The target is a DUF4296 domain-containing protein from Lewinellaceae.

Target sequence: MHPKIFILILFGAVLTAGCGEKQEKLLIDEDKLVNILAEVHMAEGEMETVNMSDRDTLGKSLYQLIMTHYGVRREDFDQTMIILREDPDRLERVYEKVLDKLSKIQAQYPDKN

Starting nanobody, numbered sequentially like the target: QVQLVESGGGLVQAEGSLRLSCLVSGDDIRLSVMGWYRQAPGKQREFVARIDDSDNTFYADSVRGRFTISKDNSKKTLYLQMGSLQPEDTAVYYCRLLPNLGYWGQGTQVTVSS

Predicted structure:
């Protein structure tokens, strides 16, 4: 499950927007983006457990729910991910925060040592 | 703040049934999209079932046909009716109001003996 977050984040279509020389401003605040990506990761894991005929409908519903909750247009999320793919060091730092958040959710497991 | 309290767990024999409840309390609550998750010892937390605003339901393949999710908005309560229980269903069950990262209840233990 966790390795697939990296694959999904990294495998998006990459087209250079072609004008930033330095760190471009994100359309979505980074702390908000980390929360969105953590939600997206859990949604992707959920879709893997349902039968194939439900995955597309469930995925669209979950993405819409996440975007609406955080007050973000899907287009701005997609553009933000394009910008991040152009800045690998920044993407890595965002991803580290996402993994940390997901690990804390897993740590709520009641029978941990 | 939103609080989620699961209940209804217990020890049950294989092929038995249980009904779990999740009471949602707090300010500014909307029971829009909710789900059940479970976590067995040594395993990652996994999705069980979801119900959305339009009462569409989705189930993990492992529970489809045996479990039924429902909600009662007037009681602010989410339910999971579990039937044909098997030892593999043994886990702590958590409800979740989506999206609400990091806010899970304490869970309720379900133990299915053979």
């Amino acid at each position: 499950m966790h390795p697939k977050i990296f694959i999904l984040i990294l495998f998006g279509a990459v087209l250079t927007a072609g004008c930033g020389e330095k760190q471009e401003k994100l359309l979505i605040d980074e702390d908000k983006l980390v929360n969105i990506l953590a939600e997206v990761h859990m949604a992707e894991g959920e879709m893997e457990t349902v039968n194939m005929s439900d995955r597309d409908t469930l995925g669209k519903s979950l993405y819409q729910l996440i975007m609406t909750h955080y007050g973000v247009r899907r287009e701005d999320f997609d553009q933000t991910m394009i910008i991040l793919r152009e800045d690998p060091d920044r993407l890595e730092r965002v991803y580290e925060k996402v993994l940390d958040k997901l690990s804390k959710i897993q740590a709520q497991y009641p029978d941990k040592n | 703040q939103v609080q989620l309290v699961e209940s209804g767990g217990g020890l049950v024999q294989a092929e038995g049934s249980l009904r779990l409840s999740c009471l949602v309390s707090g300010d500014d609550i909307r029971l829009s999209v909710m789900g059940w998750y479970r976590q067995a010892p040594g395993k990652q937390r996994e999705f069980v079932a979801r119900i959305d605003d339009s009462d569409n339901t989705f189930y993990a393949d492992s529970v489809r046909g045996r479990f039924t999710i429902s909600k009662d908005n007037s009681k602010k309560t989410l339910y999971l009716q579990m039937g044909s229980l098997q030892p593999e269903d043994t886990a702590v069950y958590y409800c979740r109001l989506l999206p609400n990262l990091g806010y899970w209840g304490q869970g309720t233990q379900v133990t299915v003996s053979s």

Every structure and binding outcome described here is a computational prediction rather than a measurement.

## Tryptophan in CDR2

What does F58W do? Predicted binding is improved, making this variant the current lead. The binder's F58 rests against T57 and L58 on a target helix. Tryptophan keeps both contacts, reaches the target's S61 and hydrogen-bonds to T57, so its larger ring and polar NH probably suit this partly polar surface.

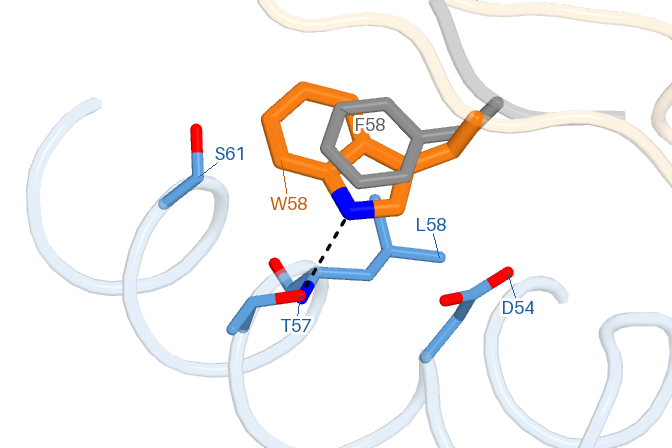
F58W beside target D54, T57, L58 and S61, with the old side chain gray, the new one orange and the target blue. Each close-up shows one of several predicted models, with close polar atoms joined by dashes; a bond that most other predictions lack is treated as absent in the text.

## Valine in CDR3

How does P99V fare? It scores below the current lead. Proline lies against the target's E39, H69 and Y70, whereas valine keeps only H69 and the pose shifts. Valine may fit this spot less well.

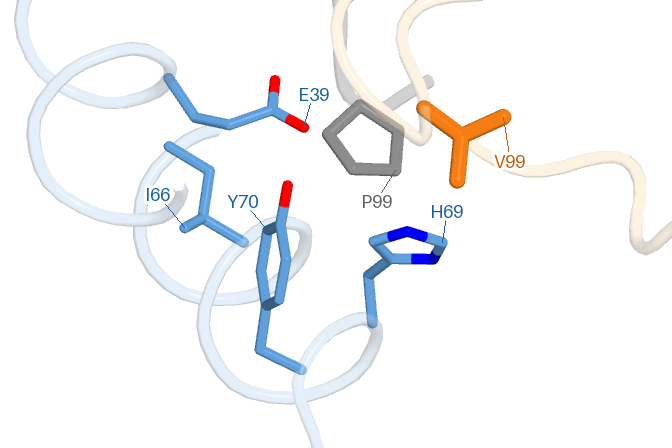
P99V near target E39, I66, H69 and Y70.

## Three mutations across two loops

What about R50S+L101F+G102Y? Predicted binding is much weaker, with no reliable pose. In the current lead, CDR2's R50 forms a salt bridge with target E46, and CDR3's L101 touches target N35 and E39. Serine cannot supply that charge, and two new rings may crowd CDR3, but these effects cannot be separated.

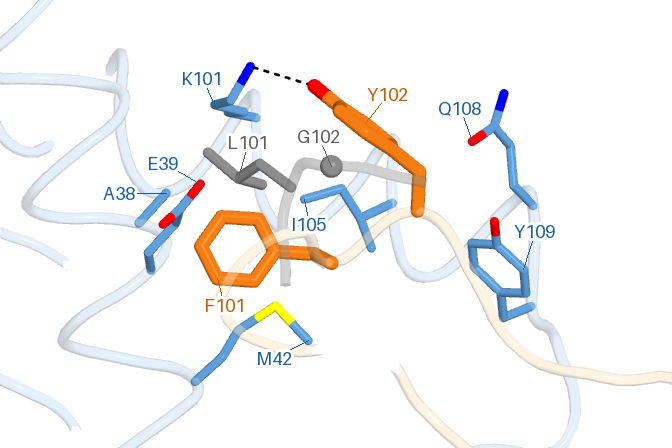
L101F and G102Y near target E39, M42, I105 and Y109.

## Valine at 58

What happens with W58V? Predicted binding is sharply reduced. Valine touches the target's V50 and L58 but gives up S61 and the hydrogen bond to T57. A small hydrophobic group apparently cannot replace the broad ring.

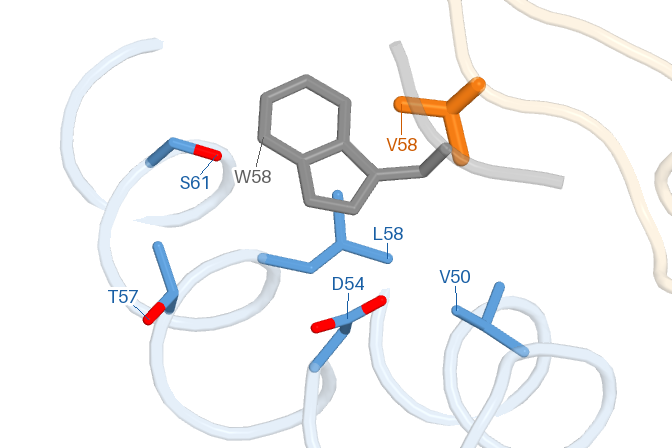
W58V with target V50, T57, L58 and S61.

## Threonine in CDR2

Does D52T matter? Yes, predicted binding is weaker. Both aspartate and threonine merely graze the target's S61, so the contacts leave this result unexplained.

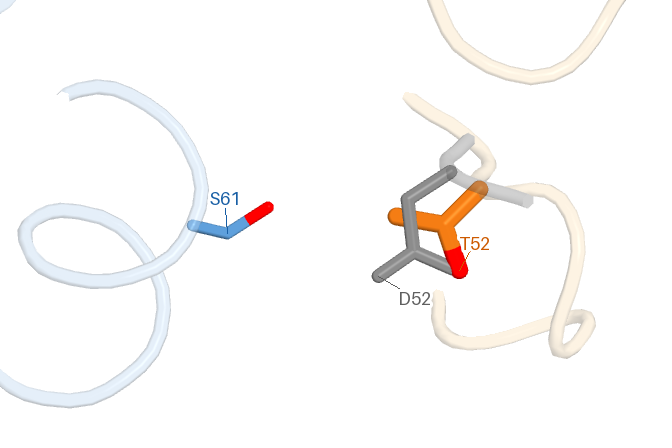
D52T beside target S61.

## Moving an arginine

What comes of R50P+Y59R in CDR2? The variant scores far below the current lead. Proline touches target L58 but loses the E46 salt bridge, while the binder's R59 finds no lasting partner. The pose shifts, and framework D61 loses its hydrogen bonds to target T49 and N51. The binder's R96 now pairs with E46, which apparently does not compensate.

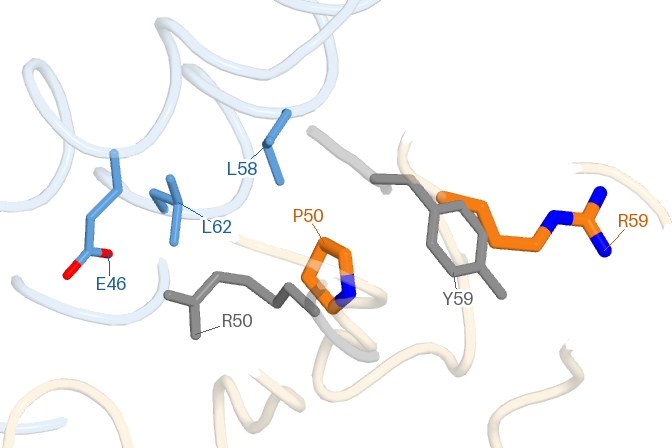
R50P and Y59R, shown with target E46, L58 and L62.

## CDR1 and CDR3 together

How does V33L+P99S compare? Predicted binding is reduced. In CDR1, leucine adds target L62 to the existing L65 contact, but serine in CDR3 loses proline's close fit against target E39, H69 and Y70. The pose moves too, and neither mutation can be singled out.

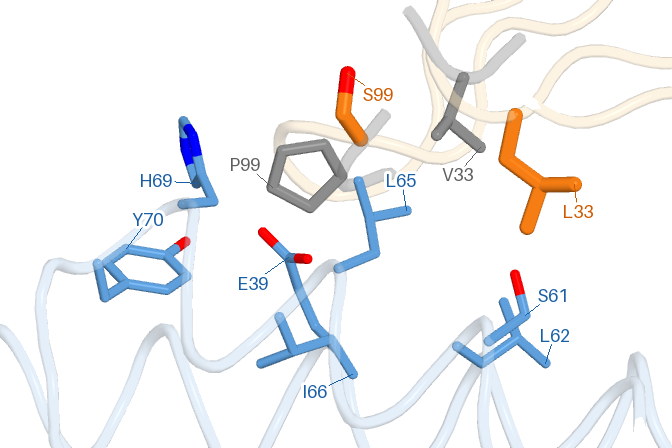
V33L and P99S near target E39, L62, L65, H69 and Y70.

## Leucine and aspartate

What is the effect of M34L+N100D? Predicted binding is stronger, and both mutations enter the current lead. Binder position 34 in CDR1 has no steady target contact before or after. In CDR3, D100 keeps asparagine's backbone hydrogen bond to target E39 but loses M42. The contacts do not account for the gain.

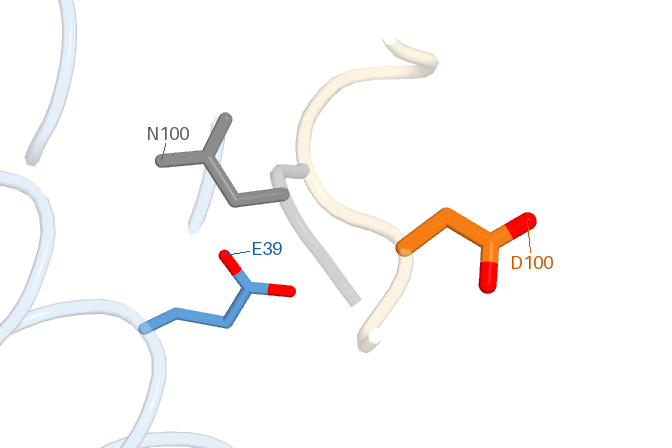
N100D beside target E39, with the old binder laid onto the new pose.

## Glutamate and glycine

Where does W58E+P99G land? It scores far below the current lead and yields no trustworthy pose. Glutamate removes the ring covering target T57, L58 and S61 and could bring negative charge near target D54. Glycine removes proline's contacts around target L65 and H69 and may loosen CDR3.

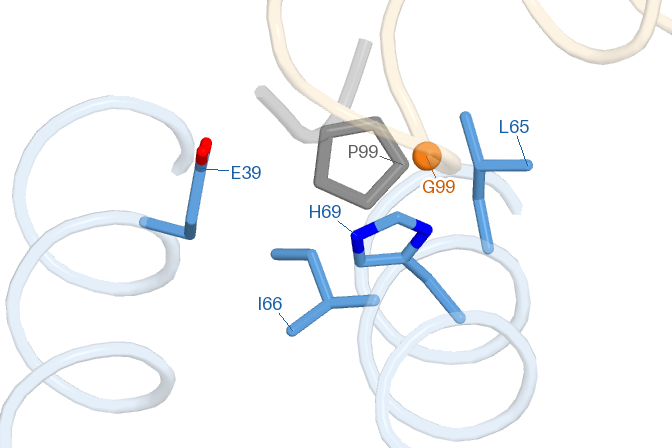
P99G near target E39, L65, I66 and H69, with the variant laid onto the earlier pose.

## Methionine in CDR3

What does L98M change? Predicted binding is essentially unchanged, so the current lead stays. Leucine only brushes target L65, while methionine settles against H69. The binder's L101 meanwhile loses its backbone hydrogen bond to target E39, perhaps offsetting the new contact.

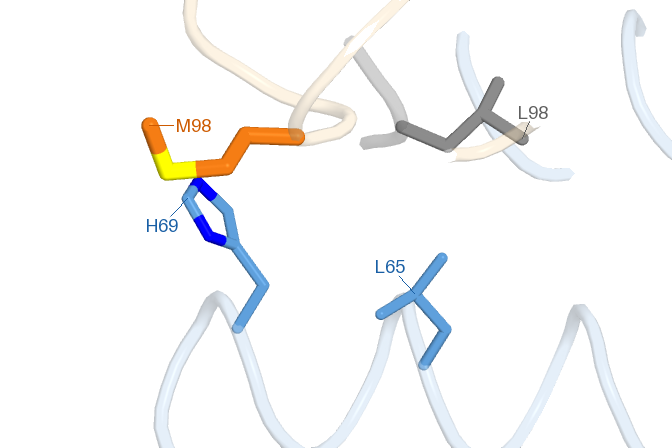
L98M beside target L65 and H69.

## Three mutations in CDR3

How does R96E+D100Y+G102H do? Predicted binding is greatly reduced, and the pose is uncertain. The binder's R96 forms a salt bridge with target E39, which glutamate would be expected to repel. That is a plausible cause, though the bulkier residues at 100 and 102 could contribute.

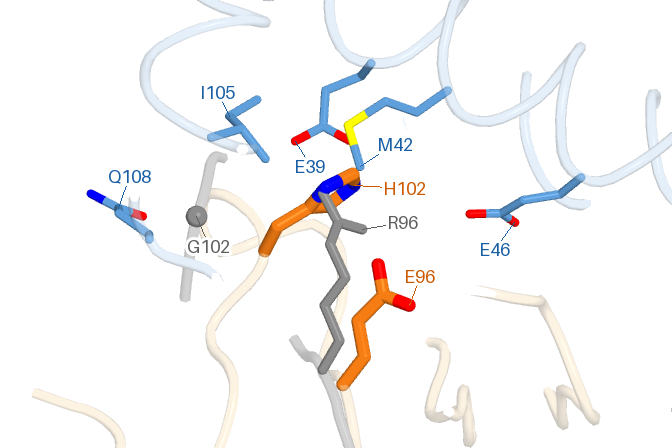
R96E and G102H near target E39, M42, E46 and I105, with the variant laid onto the earlier pose.

## Valine and serine

And Y59V+P99S? This pair scores above the current lead and replaces it. Valine, like tyrosine, just skims target V50, and serine gives up proline's close contacts around target H69. Elsewhere, the binder's W58 gains target D54 and its L34 gains L65, so the benefit may be indirect. P99S also appears in an earlier losing pair, suggesting that context matters.

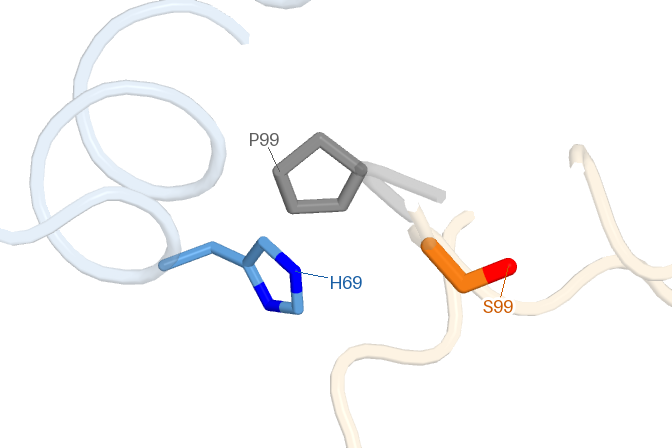
P99S beside target H69, with the old binder laid onto the new pose.

## Lysine at 98

What does L98K bring? Predicted binding is weaker. In the current lead, L98 nestles among target E39, L65, I66 and H69. Lysine keeps only L65 of these and forms a salt bridge with E46. Given that methionine is tolerated in an earlier lead, this site probably prefers hydrophobic packing to another charge pair.

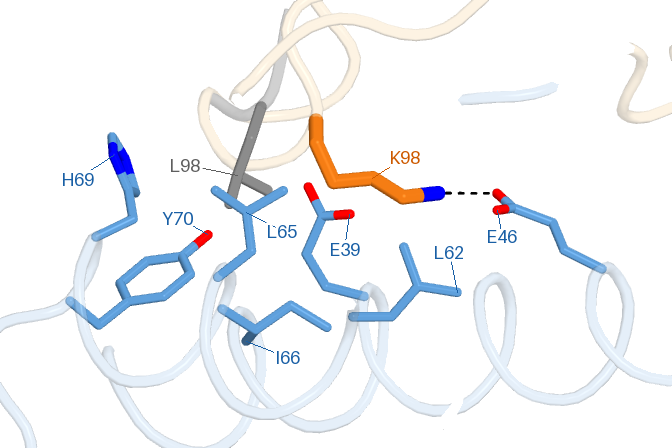
L98K among target E39, E46, L65, I66 and H69.

## Histidine and valine

What follows from W58H+R96V? Predicted binding is far weaker, and no dependable pose emerges. Histidine offers a smaller ring to the target surface from D54 to S61, and valine cannot make arginine's salt bridge with E39. Either loss could be responsible.

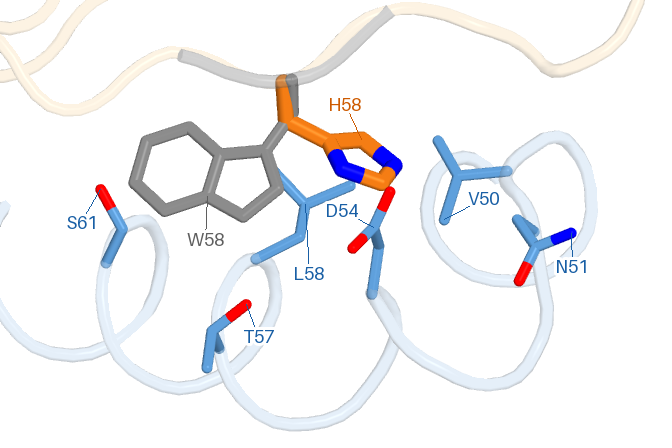
W58H near target D54, T57, L58 and S61, with the variant laid onto the earlier pose.

## Leucine at 33

What does V33L do alone? It scores about level with the current lead and is not kept. Leucine reaches target L65 and H69, where valine only grazes L65, and the binder's R50 regains its E46 salt bridge. However, binder L34 loses target L65, and F47 and R50 lose target L58, so the changes may cancel.

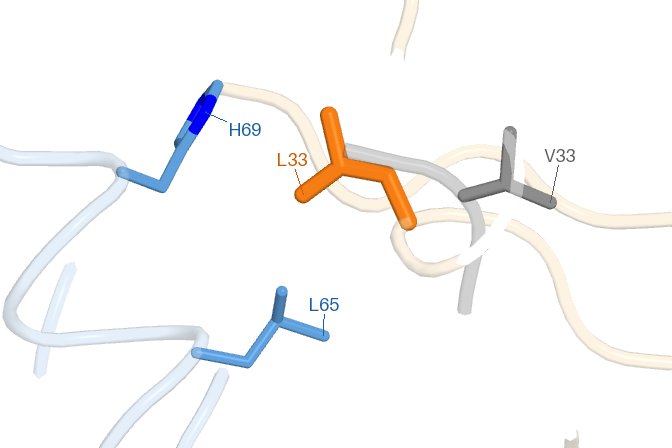
V33L beside target L65 and H69.

## Leucine, glutamine and valine

How does W58L+R96Q+L101V turn out? Predicted binding is heavily reduced, and the pose shifts. Leucine meets target M47, V50 and L58 without the T57 hydrogen bond, and glutamine loses the E39 salt bridge. Binder position 101 stays peripheral, so the first two mutations are the likelier causes.

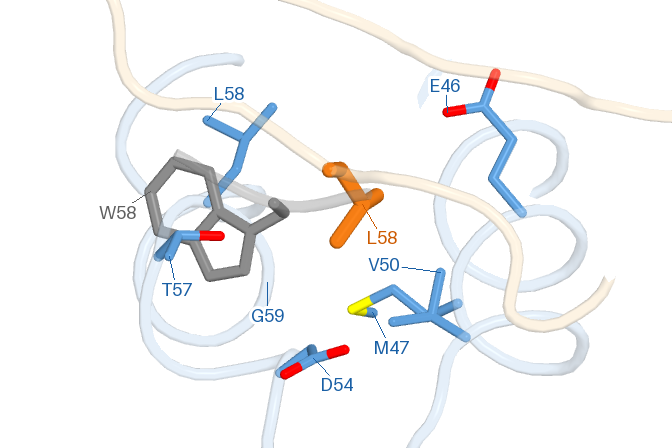
W58L near target M47, V50, T57 and L58.

## Leucine, threonine and alanine

What about V33L+L101T+G102A? Predicted binding is improved, and this becomes the current lead. The binder's L33 again lies against target L65 and H69, while T101 and A102 lack even their predecessors' faint contact with target Q108. Since V33L alone is neutral, the gain seems to need one or both CDR3 mutations, perhaps through loop shape.

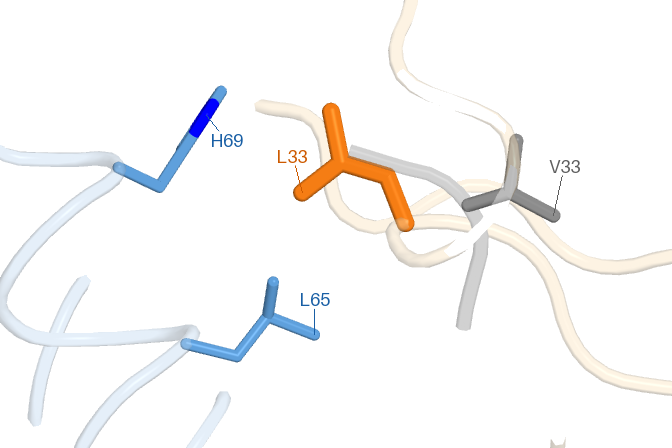
V33L with target L65 and H69.

## Two serines

What happens with R50S+D100S? The variant scores well below the current lead, a large drop with no credible pose. R50 had supplied the salt bridge to target E46, and D100 had hydrogen-bonded to target N35, Y70 and K101. Serine is uncharged and probably too short to maintain either arrangement.

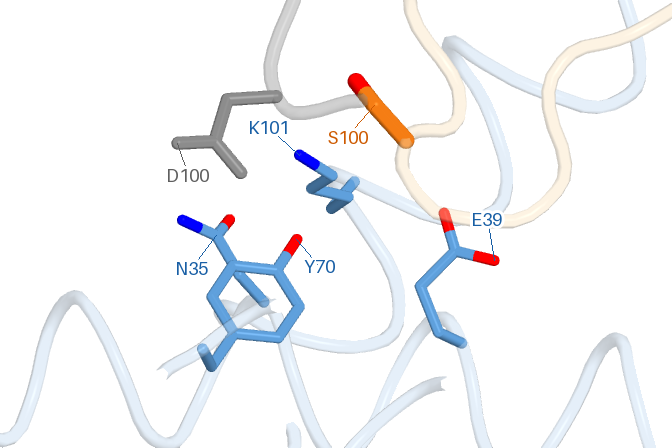
D100S near target N35, E39, Y70 and K101, with the variant laid onto the earlier pose.

## Two tyrosines

How does R30Y+D52Y fare? Predicted binding is much weaker, and the nanobody cannot be placed with confidence. CDR1's R30 only brushes target L65 and T68, and CDR2's D52 only brushes S61, so lost contacts explain little. With D52T also unfavorable, the aspartate may help shape its loop.

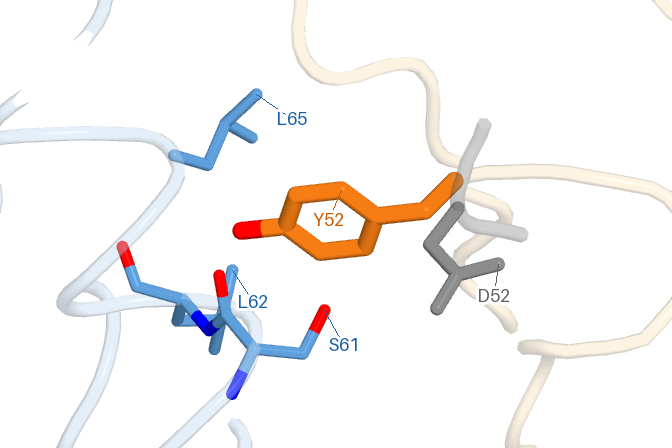
D52Y near target S61, L62 and L65, with the variant laid onto the earlier pose.

## What the predictions favor

The best design carries V33L+M34L+F58W+Y59V+P99S+N100D+L101T+G102A. It scores far above the starting nanobody and has a confidently predicted interface.

Its sequence is: QVQLVESGGGLVQAEGSLRLSCLVSGDDIRLSLLGWYRQAPGKQREFVARIDDSDNTWVADSVRGRFTISKDNSKKTLYLQMGSLQPEDTAVYYCRLLSDTAYWGQGTQVTVSS

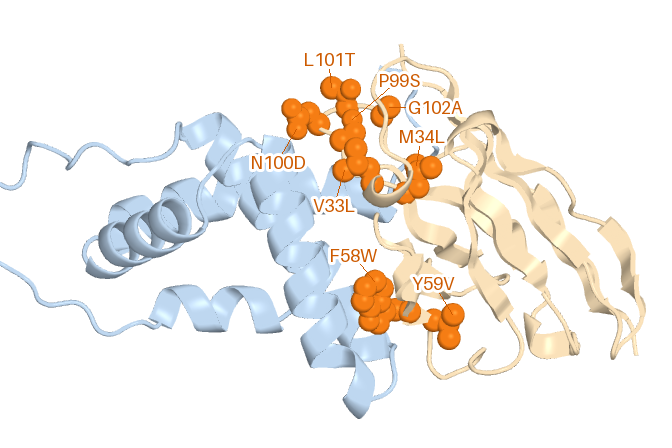
The final complex, with the target pale blue, the binder pale orange and side chains that differ from the start as orange spheres.

The predictions favor arginines at binder positions 50 and 96, facing the target's acidic E46 and E39. Every variant replacing either scores far lower, although each also carries other mutations. The clearest single preference is tryptophan at 58, covering target D54, T57, L58 and S61 and hydrogen-bonding to T57.

The target patch around L65 and H69 suits hydrophobic side chains, here the binder's L98 and L33, while D100 supplies hydrogen bonds to target N35 and Y70. The framework contributes too, though it goes untested: Y37 hydrogen-bonds to target E46, F47 lies against V50, and D61 makes a backbone hydrogen bond with T49.

The modelled results argue against removing either arginine, shrinking W58, putting lysine at 98 or replacing D52. Small residues work at binder positions 101 and 102, whereas aromatic ones appear there only in combinations with much weaker predicted binding.